Engineer: The target is the chi subunit of Escherichia coli DNA polymerase III: MKNATFYLLDNDTTVDGLSAVEQLVCEIAAERWRSGKRVLIACEDEKQAYRLDEALWARPAESFVPHNLAGEGPRGGAPVEIAWPQKRSSSRRDILISLRTSFADFATAFTEVVDFVPYEDSLKQLARERYKAYRVAGFNLNTATWK

The starting design is an 88-residue minibinder: MTREVTLKALKKQHGLAVFYVKKLAALAKIAKGQNKKDAIKAVKESSKELAEIEKLLKENDESKFKAIFESLRRIQKKLLRIIRRILQ

A model of the two together, with the target as the first chain:
């Protein structure tokens, strides 16, 4: 059974150069890793991937998240790995956390996917399109809030 | 539960840094000029630092975990900067 959870954002505040979604990705990645999961964070581009790579050294505070960028680590990589279109992870992961604006075809290889409903209305249409794409791909859809 | 999980995370991150040392050592064999010099120096320095961190991890002293993580961040950043430059 494949599950896709869309987390609803309640703000669009930027902190330390990280969008609200990017801040939440750090929280979710740390939690999923601490629960024993191997995590893939799929970024939209290289700049976003480097931003999250740097952020995970400090966020969440004192979480000590083991992480690396795709292509840089050993086979298997760190428990949290960060990828973007030009650098894909080759190892199996338990959970995909997607920051991609469009549905990513490789999401179908995952049994658990995390996506987001951004706070800004102008971005919600893309989220609705991703939601539909997950449904077409056979995912069970859920919405949640992070707390 | 958090101390044991945190120690495992630090050991994972230490192992990753050791991997980067080995990767850079291999690149140093084929690198030339300043890249080779920088690689050899960084491998030597980081190997010593990572051995010291390994000893600290065996002590299992939670009060040192934040400092260990910050050291691993610095070491990894140093190694990856050179690796990325060579592979560019």
């Amino acid at each position: 059974m494949k599950n896709a959870t869309f987390y609803l954002l309640d703000n669009d505040t930027t902190v330390d150069g990280l969008s609200a979604v990017e801040q939440l990705v750090c929280e979710i990645a740390a939690e999923r890793w601490r629960s024993g999961k191997r995590v893939l964070i799929a970024c939209e581009d290289e700049k976003q991937a480097y931003r999250l790579d740097e952020a995970l050294w400090a966020r969440p505070a004192e979480s000590f998240v083991p992480h690396n960028l795709a292509g840089e680590g050993p086979r298997g990589g760190a428990p949290v790995e960060i990828a973007w279109p030009q650098k894909r992870s080759s190892s199996r992961r338990d959970i995909l956390i997607s920051l991609r604006t469009s549905f990513a075809d490789f999401a179908t290889a995952f049994t658990e996917v995390v996506d987001f409903v951004p706070y800004e209305d102008s971005l919600k249409q893309l989220a609705r399109e991703r939601y539909k794409a997950y449904r077409v791909a056979g995912f069970n859809l859920n919405t949640a809030t992070w707390k | 539960m958090t101390r044991e999980v945190t120690l495992k995370a630090l050991k994972k991150q230490h192992g990753l840094a050791v991997f980067y040392v080995k990767k850079l050592a291999a690149l140093a064999k084929i690198a030339k000029g300043q890249n080779k010099k920088d690689a050899i120096k960084a491998v030597k320095e980081s190997s010593k630092e990572l051995a010291e961190i390994e000893k600290l991890l065996k002590e299992n002293d939670e009060s040192k975990f934040k400092a260990i993580f910050e050291s691993l961040r610095r070491i990894q950043k140093k190694l990856l900067r050179i690796i990325r430059r060579i592979l560019q």

Where do they meet?

Analyst: Binder helix 1 lies along target Trp33 and a loop-rich stretch from Phe64 to Pro79. Helix 3 covers target Trp57 and Phe64 and reaches the acidic Glu54 and Glu72. All structures and binding effects here are computed predictions, not experimental findings.

Engineer: The first step is leucine 16 to tryptophan, in helix 1, where the leucine rests on target Pro74. Is binding impaired?

Analyst: Yes, predicted binding is severely impaired. The tryptophan reaches target Pro66, Pro74, Ala78 and Pro79, but binder Ala9 and Lys12 lose contacts. Its bulk probably unseats the helix.

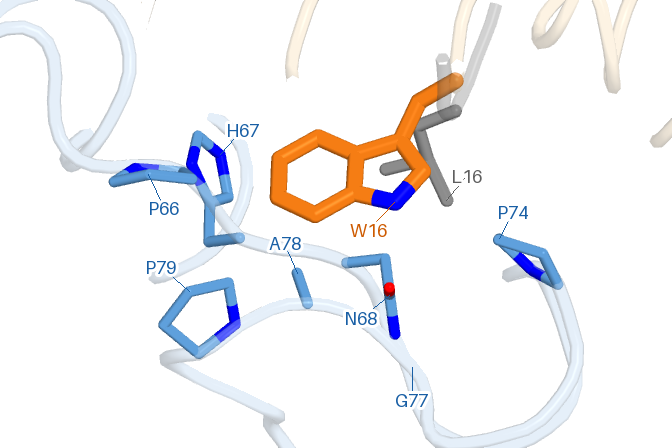
Leucine 16 to tryptophan, with the old side chain gray, the new one orange, and target residues including Pro66, Pro74 and Pro79 blue. Throughout, dashed lines are the polar contacts of just the one model drawn; the discussion ignores those that don't recur across predictions.

Engineer: Next come methionine 1 to proline, lysine 8 to leucine, lysine 23 to arginine and arginine 73 to isoleucine. The first two have no steady partners, Lys23 hydrogen-bonds to the target Glu72 backbone, and Arg73 pairs with target Glu54 and touches Trp57. I only have budget for improvements. Does this qualify?

Analyst: It qualifies; predicted binding goes up, and this becomes the parent sequence. Arg23 bonds to the backbones of target Gly71 and Glu72, Ile73 keeps the Trp57 contact, and Pro1 grazes target Arg34 and Glu62. Binder Gln13 also gains backbone bonds. The added bonds may help, but no single mutation can take credit.

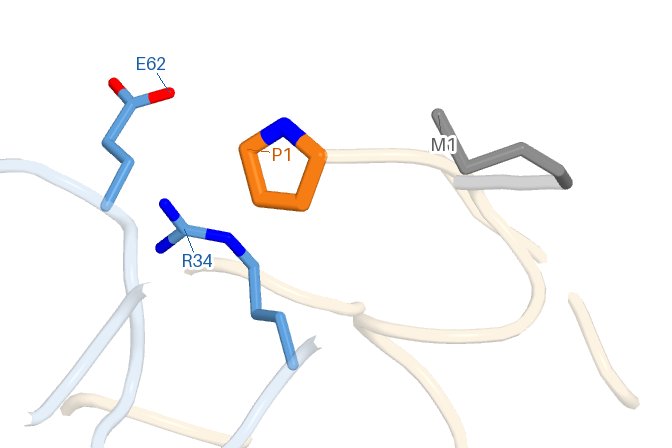
Methionine 1 to proline near target Arg34 and Glu62, with the old binder laid onto the new pose.

Engineer: Take glutamine 13 to leucine with lysine 77 to histidine. Gln13 bonds to the target backbone at Phe64 and Val65, while Lys77 pairs with target Glu54 and touches Trp57. Where does this land relative to the parent?

Analyst: Slightly below it in the predictions. Leu13 touches target Trp57 and Pro66, and His77 hydrogen-bonds to target Glu54 and Trp57. That may not quite repay the lost backbone bonds and salt bridge.

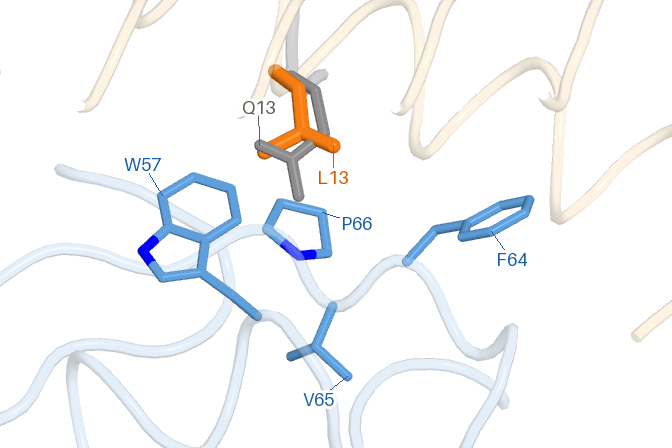
Glutamine 13 to leucine beside target Trp57, Phe64, Val65 and Pro66.

Engineer: Now valine 5 to glutamate, alanine 9 to methionine, glutamine 13 to asparagine and phenylalanine 69 to lysine. On the target, Val5 touches Trp33 and Arg34, Ala9 touches Trp33 and Phe64, and the other two also meet Phe64. Which binds more tightly, variant or parent?

Analyst: Neither; their predictions look equivalent, so the parent stays. Glu5 loses steady contact, Met9 adds target Ser63, and Asn13 and Lys69 both hold target Phe64. Gains and losses may cancel.

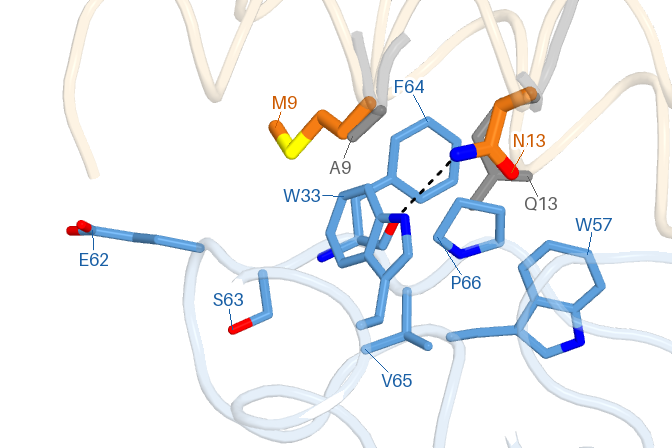
Glutamine 13 to asparagine and alanine 9 to methionine, near target Trp33, Ser63, Phe64 and Pro66.

Engineer: Consider valine 5 to tryptophan, phenylalanine 19 to glutamine, phenylalanine 69 to arginine and isoleucine 73 to phenylalanine. Phe19 covers target Gly73 and Pro74; the others meet target Trp33, Phe64 and Trp57, respectively. Is that favourable?

Analyst: No, it is predicted to be unfavourable. Gln19 keeps only target Pro74, and although Arg69 and Phe73 add target Trp57 and Glu54 respectively, binder Gln13 loses both backbone bonds. The larger rings may shift the fit, but the cause isn't isolated.

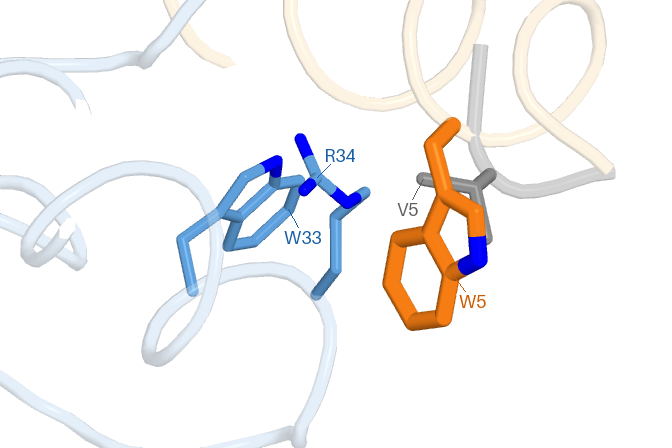
Valine 5 to tryptophan beside target Trp33 and Arg34.

Engineer: Is binding impaired by isoleucine 73 to glutamate alone? The isoleucine, in helix 3, lies against target Trp57.

Analyst: Yes, modelled binding is impaired. The glutamate still touches Trp57 but sits close to target Glu54, so charge repulsion is a likely cause.

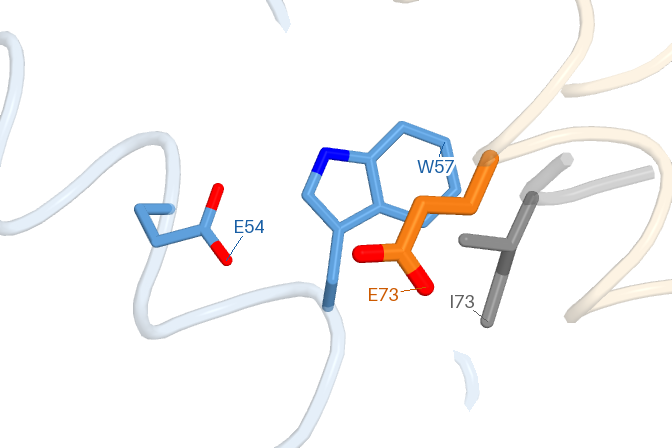
Isoleucine 73 to glutamate beside target Glu54 and Trp57.

Engineer: Does alanine 9 to methionine, by itself, earn a place in my budget? The alanine nestles against target Trp33 and Phe64.

Analyst: It doesn't; predicted binding drops sharply. Met9 keeps only Trp33, and binder Val5 and Thr6 lose contacts, suggesting crowding. The earlier combination tolerates this methionine, so its surroundings apparently matter.

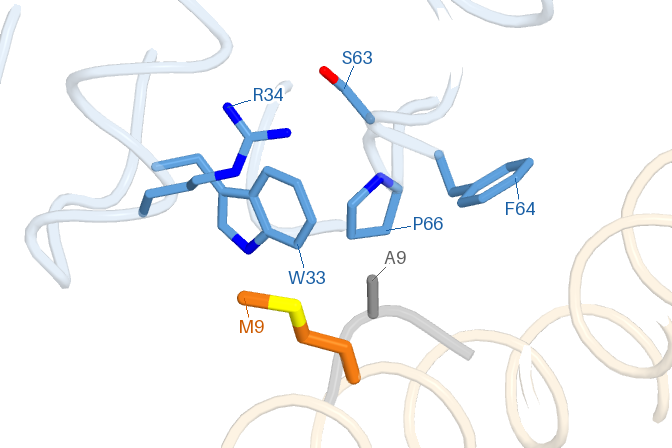
Alanine 9 to methionine among target Trp33, Arg34, Ser63 and Phe64.

Engineer: Where does lysine 12 to valine with glutamine 13 to asparagine land? Lys12 touches target Pro66 and Pro79, and Gln13 makes its two backbone bonds.

Analyst: Above the parent in predicted binding, so both are carried forward. Val12 keeps both prolines, while Asn13 bonds to the target Phe64 backbone and lies against Phe64 and Pro66. Shorter side chains may fit this loop more snugly, though their contributions can't be separated.

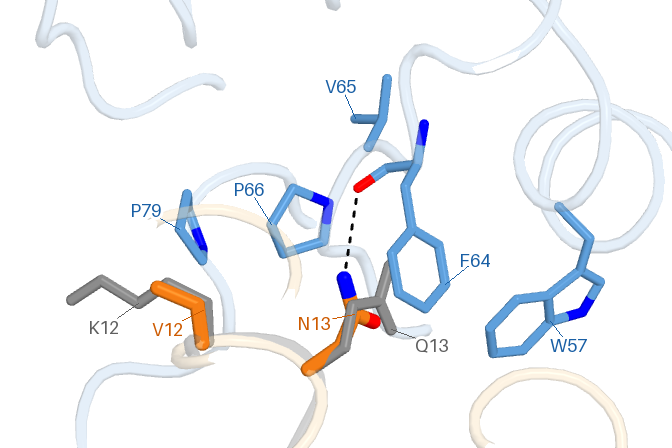
Glutamine 13 to asparagine and lysine 12 to valine, near target Phe64, Pro66 and Pro79.

Engineer: Arginine 23 to aspartate changes the residue bonded to target Gly71 and Glu72. Which version binds more tightly?

Analyst: The parent is predicted to. Asp23 has no lasting contact, probably because it is short and cannot donate hydrogen bonds to backbone carbonyls.

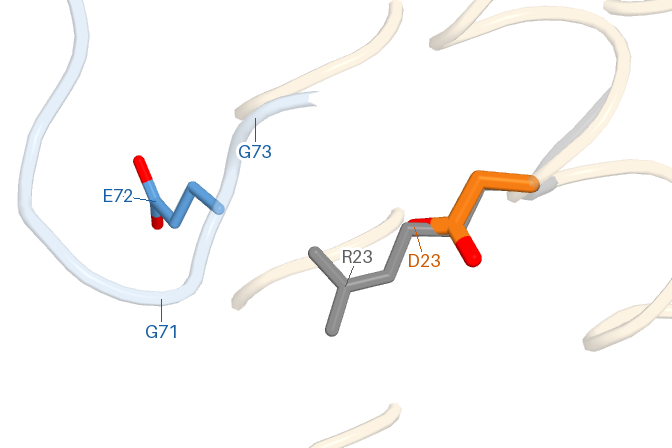
Arginine 23 to aspartate near target Gly71, Glu72 and Gly73.

Engineer: Is alanine 9 to tyrosine favourable, at that spot against target Trp33 and Phe64?

Analyst: No, the prediction is unfavourable. Tyr9 meets target Trp33 and Arg34 but leaves Phe64, as though the ring cannot fit where the methyl sits.

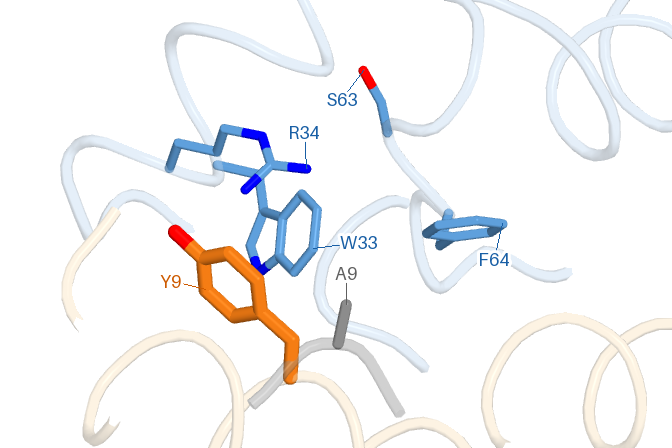
Alanine 9 to tyrosine among target Trp33, Arg34, Ser63 and Phe64.

Engineer: Binder Asn13 bonds to target Phe64 and touches Pro66. Is binding impaired by asparagine 13 to tyrosine?

Analyst: Yes, computed binding is impaired. Tyr13 bonds to the backbones of target Phe64 and Val65, so its own contacts don't explain this. Binder Leu16 and Gln76 each lose a contact, perhaps reflecting a shifted fit.

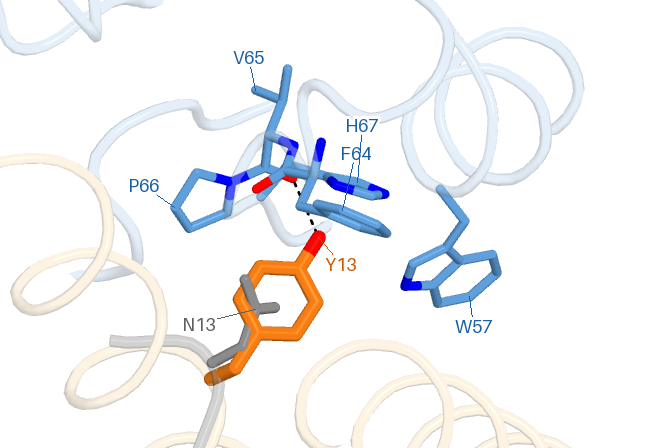
Asparagine 13 to tyrosine near target Trp57, Phe64, Val65 and Pro66.

Engineer: Does phenylalanine 69 to arginine alone qualify for my budget? That helix 3 ring touches target Phe64.

Analyst: It qualifies; predicted binding rises slightly, and the mutation joins the parent sequence. Arg69 keeps Phe64 and adds target Glu62, whose negative charge may suit it.

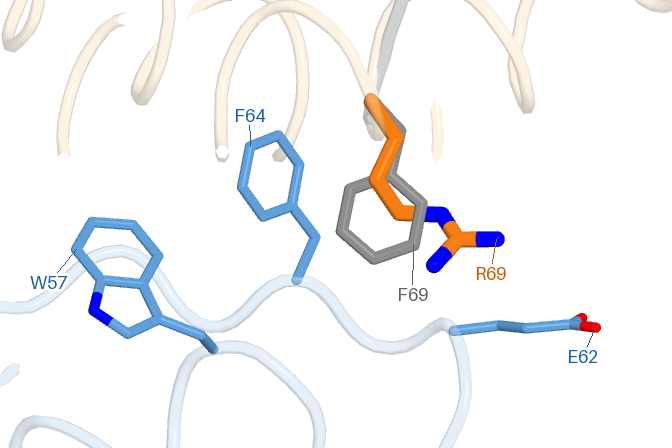
Phenylalanine 69 to arginine near target Trp57, Glu62 and Phe64.

Engineer: This step combines alanine 9 to asparagine, leucine 10 to tryptophan, isoleucine 73 to serine and glutamine 76 to phenylalanine. Together, the old residues cover target Trp33, Trp57 and Phe64. Where does it land?

Analyst: Far below the parent in the predictions. Asn9 gains hydrogen bonds and both new rings touch target Phe64, but binder Ser73 and Lys77 lose target Trp57. Crowding and lost nonpolar cover are plausible, with no single culprit established.

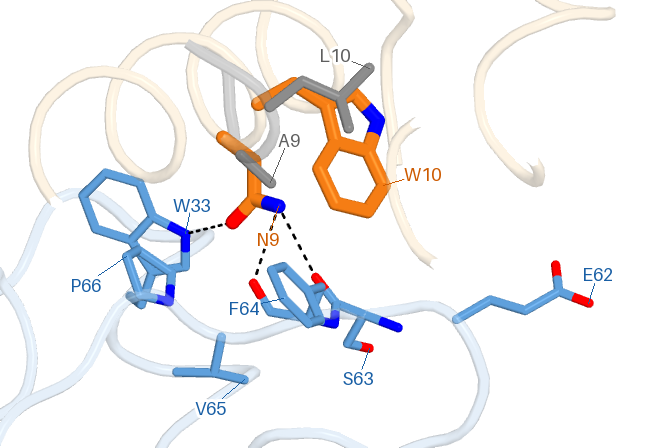
Alanine 9 to asparagine and leucine 10 to tryptophan, near target Trp33, Ser63 and Phe64.

Engineer: Compare the parent with arginine 69 to phenylalanine plus arginine 84 to histidine. Arg69 touches target Glu62 and Phe64; Arg84 rests on target Tyr50 and forms salt bridges with Asp53 and Glu72. Which binds more tightly?

Analyst: The parent does, as modelled. Phe69 gives up Glu62, and His84 keeps only Glu72, with a hydrogen bond. The lost salt bridges probably matter, though undoing the gain at 69 may contribute.

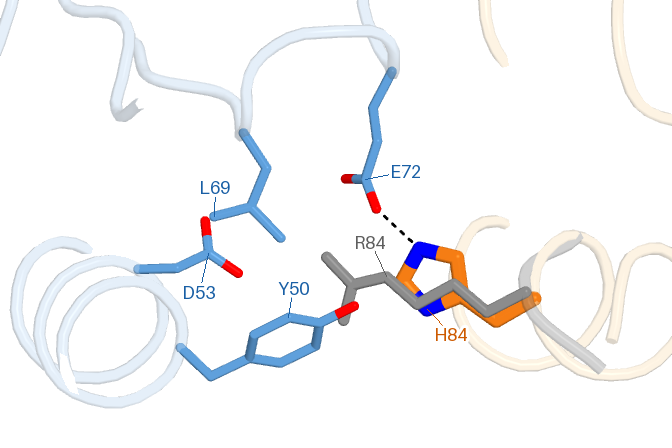
Arginine 84 to histidine near target Tyr50, Asp53 and Glu72.

Engineer: Is valine 12 to leucine favourable? The valine sits on target Pro66 and Pro79.

Analyst: It is predicted to be neutral, so valine stays. Leu12 trades target Pro79 for Trp33, apparently an even exchange of nonpolar contacts.

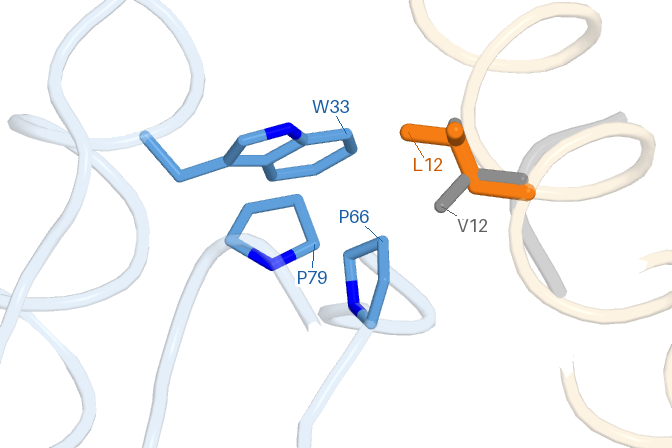
Valine 12 to leucine among target Trp33, Pro66 and Pro79.

Engineer: Is binding impaired by alanine 9 to phenylalanine, replacing the methyl against target Trp33 and Phe64?

Analyst: Yes, expected binding is impaired. Phe9 touches target Trp33, Arg34 and Ser63 but misses Phe64, again suggesting too little room.

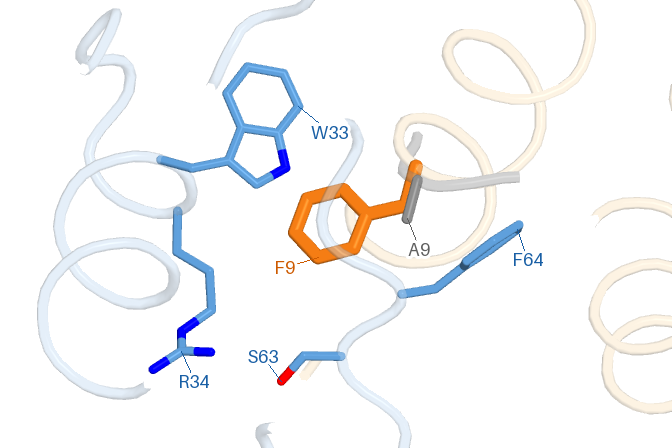
Alanine 9 to phenylalanine among target Trp33, Arg34, Ser63 and Phe64.

Engineer: Which design ranks highest overall?

Analyst: The one carrying Pro1, Leu8, Val12, Asn13, Arg23, Arg69 and Ile73. Its interface is confidently modelled, and its predicted binding is far better than the start's: PTREVTLLALKVNHGLAVFYVKRLAALAKIAKGQNKKDAIKAVKESSKELAEIEKLLKENDESKFKAIRESLIRIQKKLLRIIRRILQ

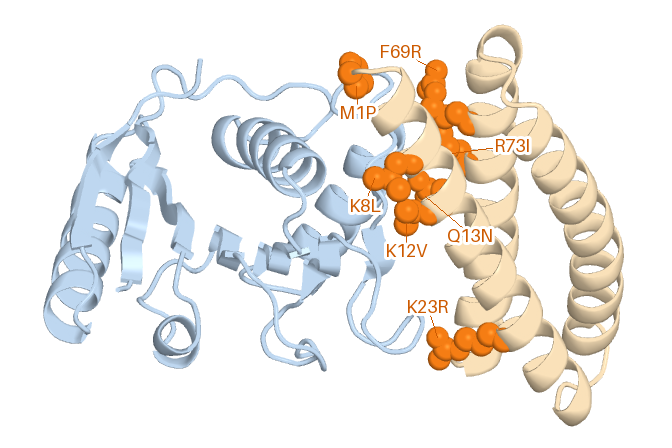
The final complex, with the target pale blue, the binder pale orange and side chains that differ from the start as orange spheres.

Engineer: What does this target want from a binder?

Analyst: On helix 1, the predictions favour compact residues: alanine at 9 against target Trp33 and Phe64, valine or leucine at 12, asparagine at 13 for a backbone bond, and leucine at 16 against the prolines. Further along, binder Phe19 covers target Pro74, and position 23 suits a long hydrogen-bond donor such as arginine.

On helix 3, they favour isoleucine at 73 over target Trp57, with binder Arg69, Lys77 and Arg84 facing the target's acidic residues. Support for positions 19, 77 and 84 comes only from contacts and combined mutations. The predictions argue against acids at 23 or 73, larger residues at 9, and bulky rings at 13 or 16, even when those rings add contacts.